# An antibody interface on a bacterial TPM domain-containing protein

A phenylalanine in a loop, flanked by histidines and an arginine, was the most distinctive residue of the site on this bacterial TPM domain-containing protein. The binder was an antibody Fv, numbered sequentially along each chain. All structures and binding outcomes described here came from computational prediction, not experiment.

Target: MRWYKNIYLGDNARKKKSAIIAKAEAHRFQHDIYFIVLSSTEGNLLEMMSAVQLLQPHYRQPYVWEKLFVVGIAKGYDEAVMTMAAVITDTYNATGAFDVAEYLGIRVDA

Starting antibody: VH: QVQLVQSGPEVKKPGTSMKISCKASGFTFDDGSIQWVRQARGQRLEWIGWINAEDGKTNYAQKFQERVTITRDMSTSTAYMELSSLRSEDTAVYYCAASTDDYLLGEYWGQGTLVTVSS VL: DIQMTQSPSSLSASVGDRVTITCRASQSVNFLLNWYQQKPGRAPKLLIYAADLLESGVPSRFSGSGSGTDFTLTISSLQPEDFATYYCQQVYSGRRTFGQGTKLEIK

Co-folded model of the target and the binder:
């Protein structure tokens, strides 16, 4: 799992950033935590994934886990929706398009 | 050091209520849960319910839904479990358990409180 | 509520044996199943969470497997300290439920 250095943080997630990241990398349960994940597939897909979803055996496989690129963290579903919207809005305002990886300067297939 | 200290043993008559406290020290009620389980002598563990420490939302096992109330006081870092309409089958040791998430029973445990219901 | 049924209810085994305990849910709980060990007079101890993830400090002879409705706890080489009652717990539903327990006796 890779983390964007200028990661988007919901207000409720901000003060707990380090703990949230540590628990995610340790495969721990986390209450009401959501990640905004950039897909490595073409089409520039953003996905909102709960911390619990990421504990599924499929996502814990190394070849899947290492390709997950997190651009946002939120606590609560509503905050996650707003955080995802912020990433998309910033991308569109800066570029006139929805290429999130290009806007953020991220190499998804590295 | 995190510690959970429960209120002392109680002897109750059928039809009354009991309320157990669980005071945390060294643990803040900011994103964890407090869960309650009980165990009658020689019997299985029974999950009673839990409370999200930050927002106070609760879930109760169906068996207890009509008789249990779980609360917490953020200012004293104390959780409470009240069970009403007591019956002899409610005689058990009651445990509180705290965790940093709501999917685990507990990282920290209270000492247990024996509640005896007899006429 | 989701009912959890463990099998067997009790068993006896010798040190060094491979022991298997099963847990069946009345409906799918996905991978959201935990295993606990409880010794007499003590609080339960978490062994396995999320079906197959080993809790820190738990010996590697313990393992979990399964998904959906059928789950297994395995002890690969039984030790004397493994005498205990073992419980599964589903955490898929907001109303958690335990299995009835499996009492393991070391002979």
């Amino acid at each position: 799992m890779r983390w964007y250095k200028n990661i988007y943080l919901g207000d409720n997630a901000r003060k707990k950033k380090s703990a949230i990241i540590a628990k995610a990398e340790a495969h721990r349960f986390q209450h009401d935590i959501y990640f905004i994940v950039l897909s490595s597939t073409e089409g520039n897909l953003l996905e909102m994934m709960s911390a619990v979803q990421l504990l599924q055996p499929h996502y814990r496989q190394p070849y899947v886990w290492e390709k997950l690129f997190v651009v946002g963290i939120a606590k609560g579903y509503d905050e996650a929706v707003m955080t995802m919207a912020a990433v998309i809005t910033d991308t569109y305002n800066a570029t006139g398009a929805f290429d999130v990886a290009e806007y953020l300067g991220i190499r998804v297939d590295a | 050091q995190v510690q959970l200290v429960q209120s002392g043993p109680e002897v109750k008559k059928p039809g009354t209520s009991m309320k157990i406290s669980c005071k945390a020290s060294g643990f803040t009620f900011d994103d964890g849960s407090i869960q309650w389980v009980r165990q009658a002598r020689g019997q299985r563990l029974e999950w009673i319910g839990w409370i999200n420490a930050e927002d106070g939302k609760t879930n109760y096992a169906q068996k207890f839904q009509e008789r249990v109330t779980i609360t917490r006081d953020m200012s004293t870092s104390t959780a409470y479990m009240e069970l009403s309409s007591l019956r002899s089958e409610d005689t058990a040791v009651y445990y509180c358990a705290a965790s940093t998430d709501d999917y685990l029973l507990g990282e920290y445990w209270g000492q247990g409180t024996l509640v005896t219901v007899s006429s | 509520d989701i009912q959890m049924t463990q099998s067997p209810s009790s068993l006896s085994a010798s040190v060094g044996d491979r022991v298997t305990i099963t847990c069946r849910a009345s409906q799918s709980v996905n991978f959201l199943l935990n295993w606990y060990q409880q010794k007499p007079g003590r609080a339960p101890k978490l062994l396995i969470y999320a079906a197959d993830l080993l809790e820190s400090g738990v010996p590697s002879r313990f393992s979990g497997s399964g998904s959906g409705t059928d789950f297994t706890l395995t002890i690969s080489s039984l030790q004397p300290e493994d005498f205990a009652t073992y419980y599964c717990q589903q955490v898929y539903s907001g109303r958690r439920t335990f299995g009835q327990g499996t009492k393991l006796e070391i002979k």

That phenylalanine, Phe29, lay between heavy CDR-H3 and the light chain, near the helical Val52, with lysines and arginines around the site. Below, antibody residues are marked heavy or light, and unmarked residues are the target's. Each candidate was built on and compared with the template, the highest-ranking design up to that point.

## The loops around Phe29

The first candidate combined heavy T100S and Y103S in CDR-H3, where the threonine had grazed Lys23 and the tyrosine had rested against Phe29 and Val52. It ranked lower and was set aside. Heavy Ser100 made a backbone hydrogen bond to Lys23, while heavy Ser103 kept Phe29 but lost Val52. Reduced nonpolar coverage may have outweighed the new bond.

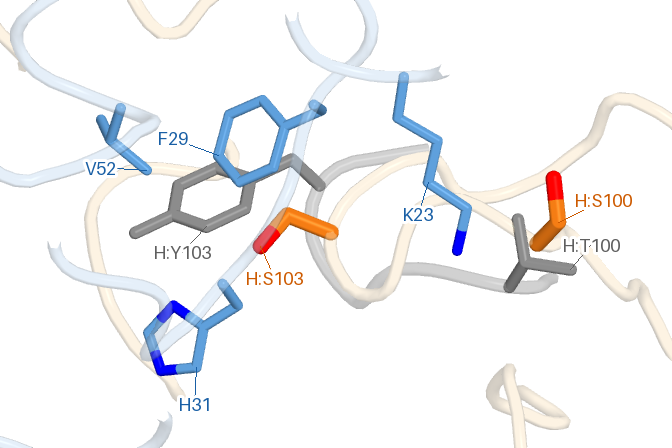
Heavy T100S and Y103S beside Lys23, Phe29, His31 and Val52, with old side chains gray, new ones orange and target residues blue. These views use one predicted model apiece and draw its polar contacts as dashes; the text counts only contacts that most of the models share.

Heavy N52Q and E54L in CDR-H2 came next, with heavy L104I. The original residues had, respectively, brushed His31, formed a salt bridge with Lys75 and contacted Phe29. The modelled interaction became much weaker, and no reliable pose emerged. Leucine cannot replace a salt bridge, but any of the edits could have been responsible.

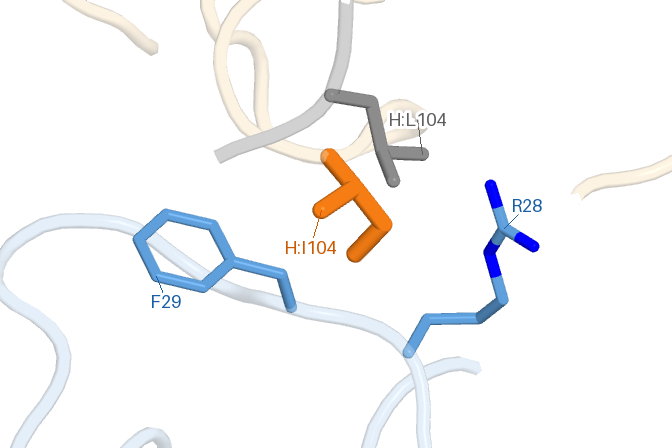
Heavy L104I near Arg28 and Phe29.

Light L32F enlarged a CDR-L1 leucine that lay against both Phe29 and Val52. This edit alone was predicted to diminish binding sharply. The antibody could not be placed with confidence, suggesting that the space suited a leucine but not a rigid ring.

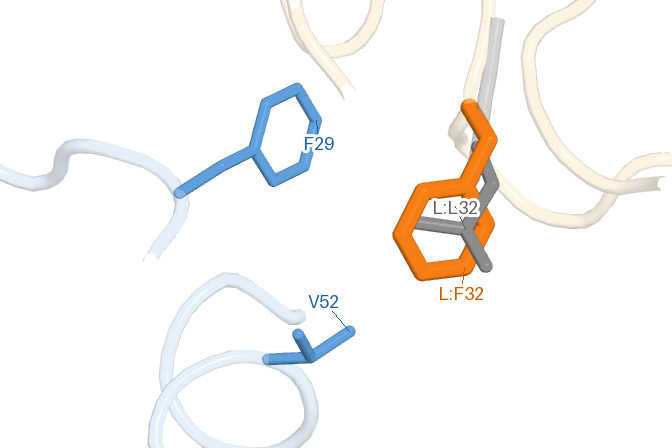
Light L32F with Phe29 and Val52.

Heavy L104I was then paired with the CDR-L2 edits light A50G and L53I. Heavy Leu104 and light Ala50 had touched Phe29, and light Leu53 had touched His27 and Arg60. The candidate ranked far lower, with an uncertain pose. Removing a methyl group and moving each leucine's branch toward the backbone may have spoiled a close fit.

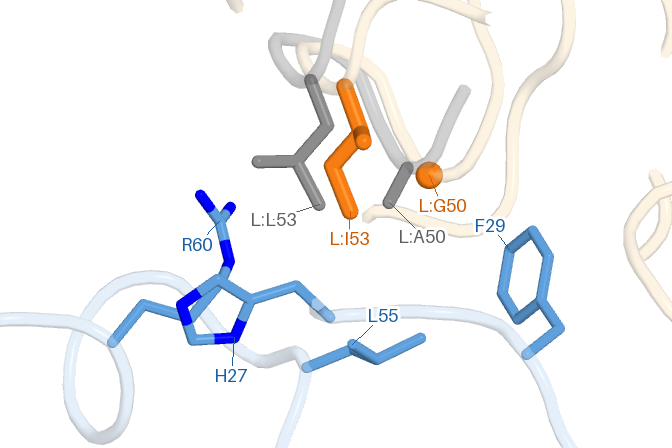
Light A50G and L53I, overlaid on the template's pose, with His27, Phe29, Leu55 and Arg60.

Another candidate carried heavy D30W, light L32W and light L53Q. The CDR-H1 aspartate had paired with Lys16, light Leu32 with Phe29 and Val52, and light Leu53 with His27 and Arg60. Together the edits were predicted to be very harmful, and no dependable complex resulted. Crowding at light position 32 would agree with L32F, although the other edits may have contributed.

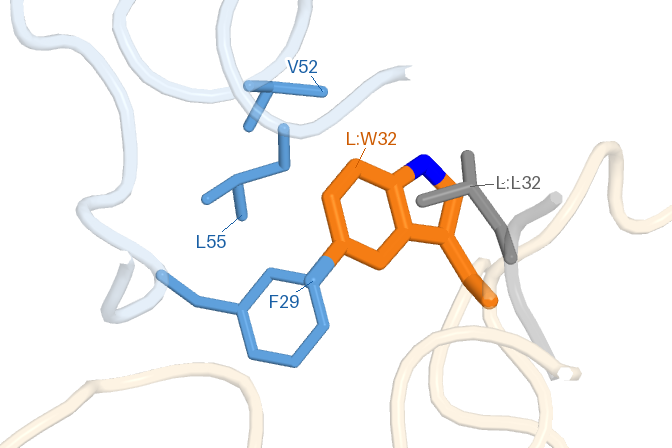
Light L32W beside Phe29, Val52 and Leu55.

## The heavy CDR-H3 loop

Heavy D101W and Y103D replaced an aspartate lying against Phe29 and the tyrosine spanning Phe29 and Val52. Predicted binding fell steeply, leaving the pose unresolved. Placing a charge against nonpolar side chains was one plausible cost, and the bulk of tryptophan another.

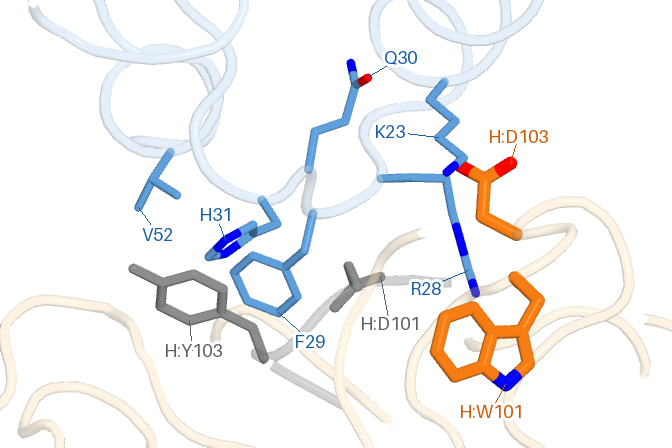
Heavy D101W and Y103D, overlaid on the template's pose, near Lys23, Arg28, Phe29, His31 and Val52.

Heavy Y103P exchanged that same tyrosine, with its Phe29 and Val52 contacts, for proline. The candidate ranked lower and lacked a trustworthy pose. In this template, the loop probably depended on the tyrosine to reach Val52.

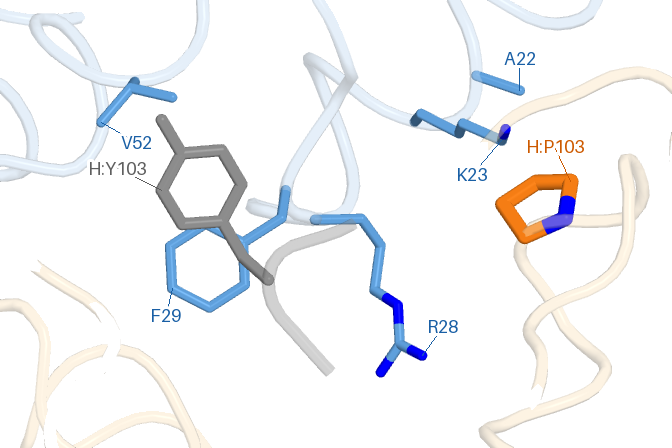
Heavy Y103P, overlaid on the template's pose, with Lys23, Arg28, Phe29 and Val52.

Heavy L104F, L105I and G106L altered consecutive residues, of which only the first had consistently touched the target, at Phe29. The modelled interaction grew stronger, and this candidate became the template. Heavy Phe104 reached both Phe29 and Val52, heavy Ile105 met Phe29, and heavy Leu106 made no lasting contact. Heavy Tyr103 left Phe29 and Val52, while heavy Asp101 traded its Phe29 contact for a hydrogen bond between its backbone and that of His31. The loop seemed to enclose the nonpolar patch better, though no single edit could be credited.

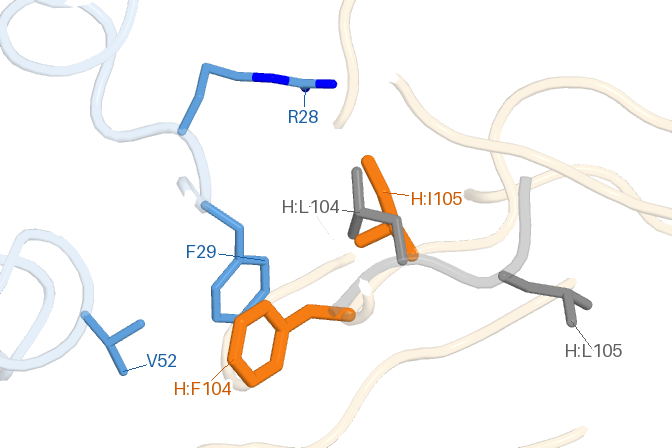
Heavy L104F and L105I with Arg28, Phe29 and Val52.

## Light CDR-L3 and the middle of CDR-H3

Light G94S changed a CDR-L3 glycine that had no regular contact with the target. It was predicted to be harmless but no improvement, so the template stayed. The serine also remained clear of the target, which probably explained the tolerance. New contacts elsewhere, including heavy Asp31 with Lys75, brought no evident benefit.

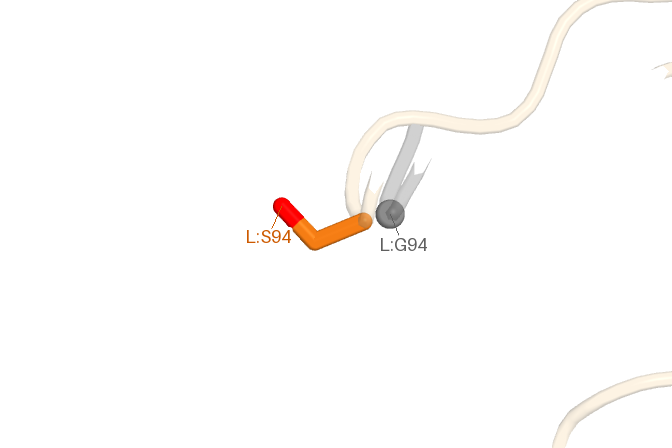
Light G94S, with no target residue close enough to be drawn.

Heavy D102G removed the side chain of an aspartate that now lay against Phe29. The edit was predicted to boost binding and was carried forward. The glycine only skimmed His31. Heavy Asp101 returned to Phe29 and gave up a salt bridge with Lys23, while heavy Asp30 and Asp31 paired with Lys16 and Lys75, respectively. Taking a carboxylate away from the ring, or freeing the backbone, may have let the loop settle.

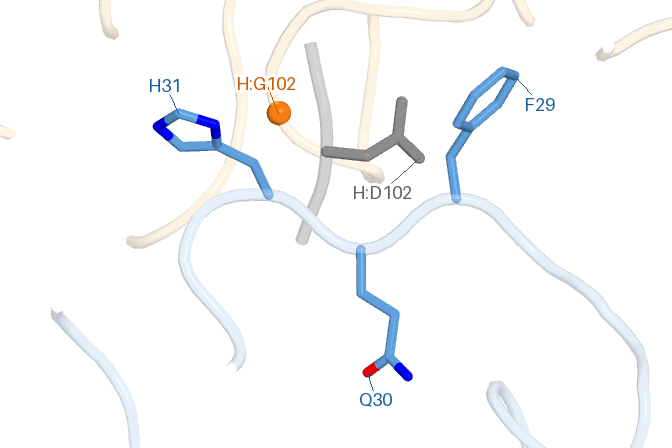
Heavy D102G near Phe29, Gln30 and His31.

## The histidines and the rim

Heavy D101S was combined with light L53I. The aspartate had touched Phe29 and bonded to His31 through its backbone, and the leucine had contacted His27 and Arg60. The candidate ranked far lower, with no credible placement. Serine could in principle keep a backbone bond, so the lost acid or the altered branching was the likelier cause.

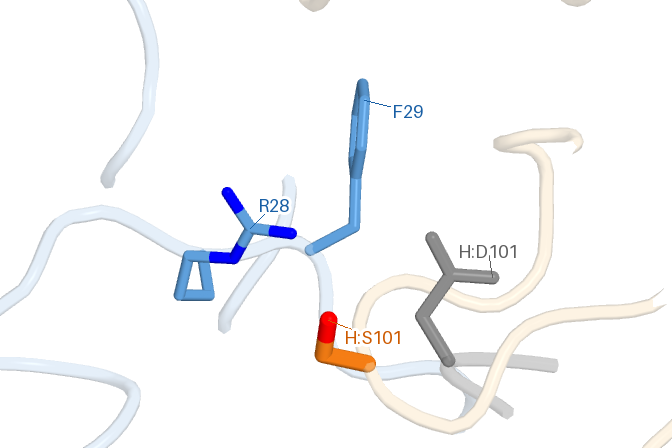
Heavy D101S, overlaid on the template's pose, with Arg28 and Phe29.

Heavy Y103P returned, accompanied by light N30D in CDR-L1. The tyrosine now leaned on His31, and the asparagine only just reached Gln56. The pair was predicted to be helpful and entered the template. Proline kept the His31 contact, and light Asp30 stayed marginal. Salt bridges shifted: heavy Glu54 took over Lys16 and Lys75, and heavy Asp101 regained Lys23 but lost its backbone bond to His31. With heavy Phe104 covering Val52, the tyrosine had probably become dispensable, which would explain the contrast with the earlier proline candidate. The gain could still have come from either edit.

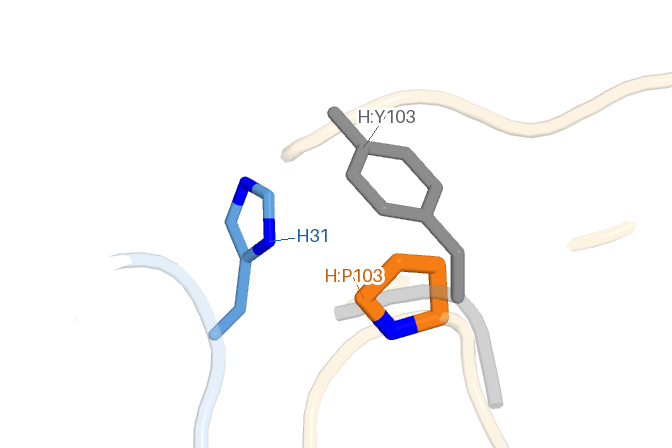
Heavy Y103P beside His31.

## The light-chain face and heavy position 104

Light L53W enlarged the leucine that rested against Arg60. The modelled interaction weakened, and the edit was dropped. Tryptophan touched His27 as well as Arg60, but the framework residue light Tyr49 lost its hydrogen bond to Arg28. The larger ring may have gained surface by disturbing a neighbour.

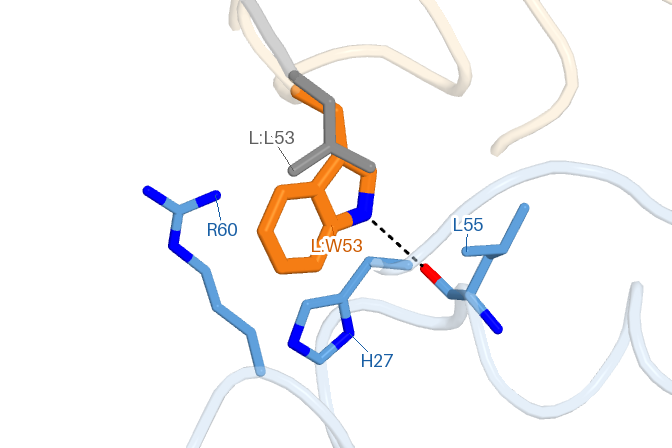
Light L53W with His27, Leu55 and Arg60.

Light N34Y replaced a CDR-L1 asparagine at the fringe of Phe29. It was predicted to diminish binding greatly, and no convincing pose was found. The slight original contact did not explain this, although tyrosine may have intruded on space needed by Phe29 or CDR-H3.

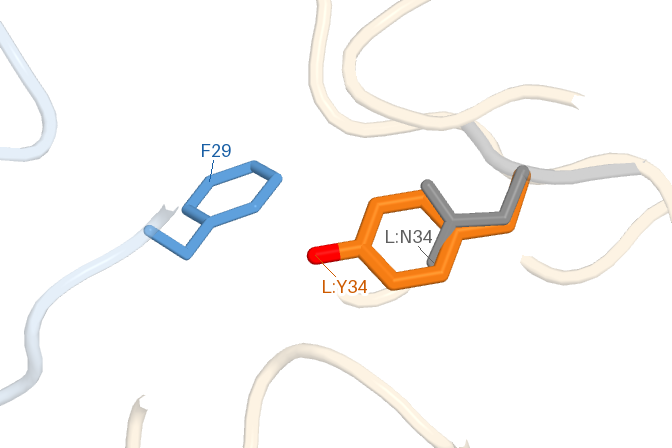
Light N34Y near Phe29.

Heavy F104A, light F31W and light Y49V each changed an aromatic residue. Heavy Phe104 had covered Phe29, His31 and Val52, and light Phe31 had spanned Val52, Leu55, Gln56 and Pro57. Light Tyr49 had lain against Arg28 and Phe29, hydrogen bonding to Arg28 and the His27 backbone. The candidate ranked far lower. The alanine and valine retained only Phe29, the tryptophan lost Val52, and light Glu55 lost its salt bridge with Arg28. Uncovering Val52 and releasing Arg28 probably both mattered.

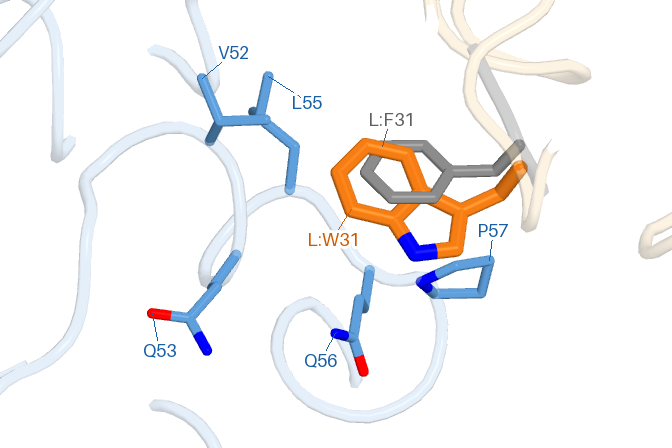
Light F31W with Val52, Leu55, Gln56 and Pro57.

## The whole interface

The best design was the template carrying heavy D102G, Y103P, L104F, L105I and G106L with light N30D. It ranked far above the starting antibody, and its interface was predicted with confidence.

Final antibody: VH: QVQLVQSGPEVKKPGTSMKISCKASGFTFDDGSIQWVRQARGQRLEWIGWINAEDGKTNYAQKFQERVTITRDMSTSTAYMELSSLRSEDTAVYYCAASTDGPFILEYWGQGTLVTVSS VL: DIQMTQSPSSLSASVGDRVTITCRASQSVDFLLNWYQQKPGRAPKLLIYAADLLESGVPSRFSGSGSGTDFTLTISSLQPEDFATYYCQQVYSGRRTFGQGTKLEIK

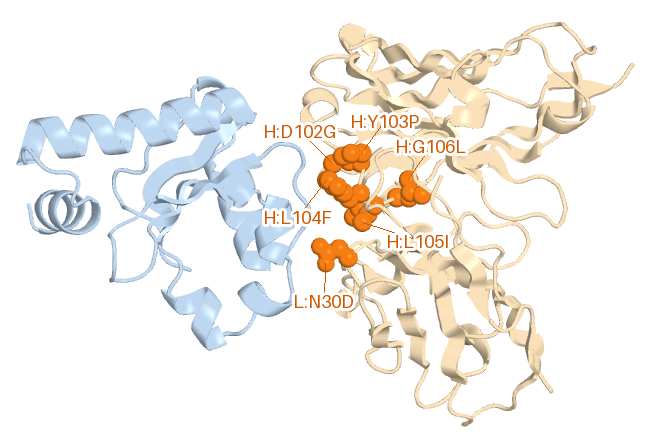
The final complex, with the target pale blue, the antibody pale orange and side chains that differ from the start as orange spheres.

The predictions favored a close nonpolar enclosure of Phe29 and Val52. This came from an aromatic ring at heavy 104, aliphatic side chains at heavy 105 and light 32, and a small alanine at light 50, with light Phe31 extending toward Leu55 and Pro57. Glycine suited heavy 102, whereas proline at heavy 103 was favored only in the remodelled loop, alongside light N30D.

Around this core, the preferred design met basic residues with acids: heavy Asp31 and Glu54 at Lys16, heavy Glu54 at Lys75, heavy Asp101 at Lys23, and light Asp52 at Arg60. Arg28 was held by heavy Asp101, heavy Glu107 and light Glu55, together with the hydrogen-bonding ring of light Tyr49. Most of these roles were never tested singly.

The predictions argued against aromatic bulk at light 32 and 34, and no replacement tried for light Leu53 appeared in a higher-ranking candidate. They also cautioned against combinations that uncovered Val52 or stripped Arg28 of its partners.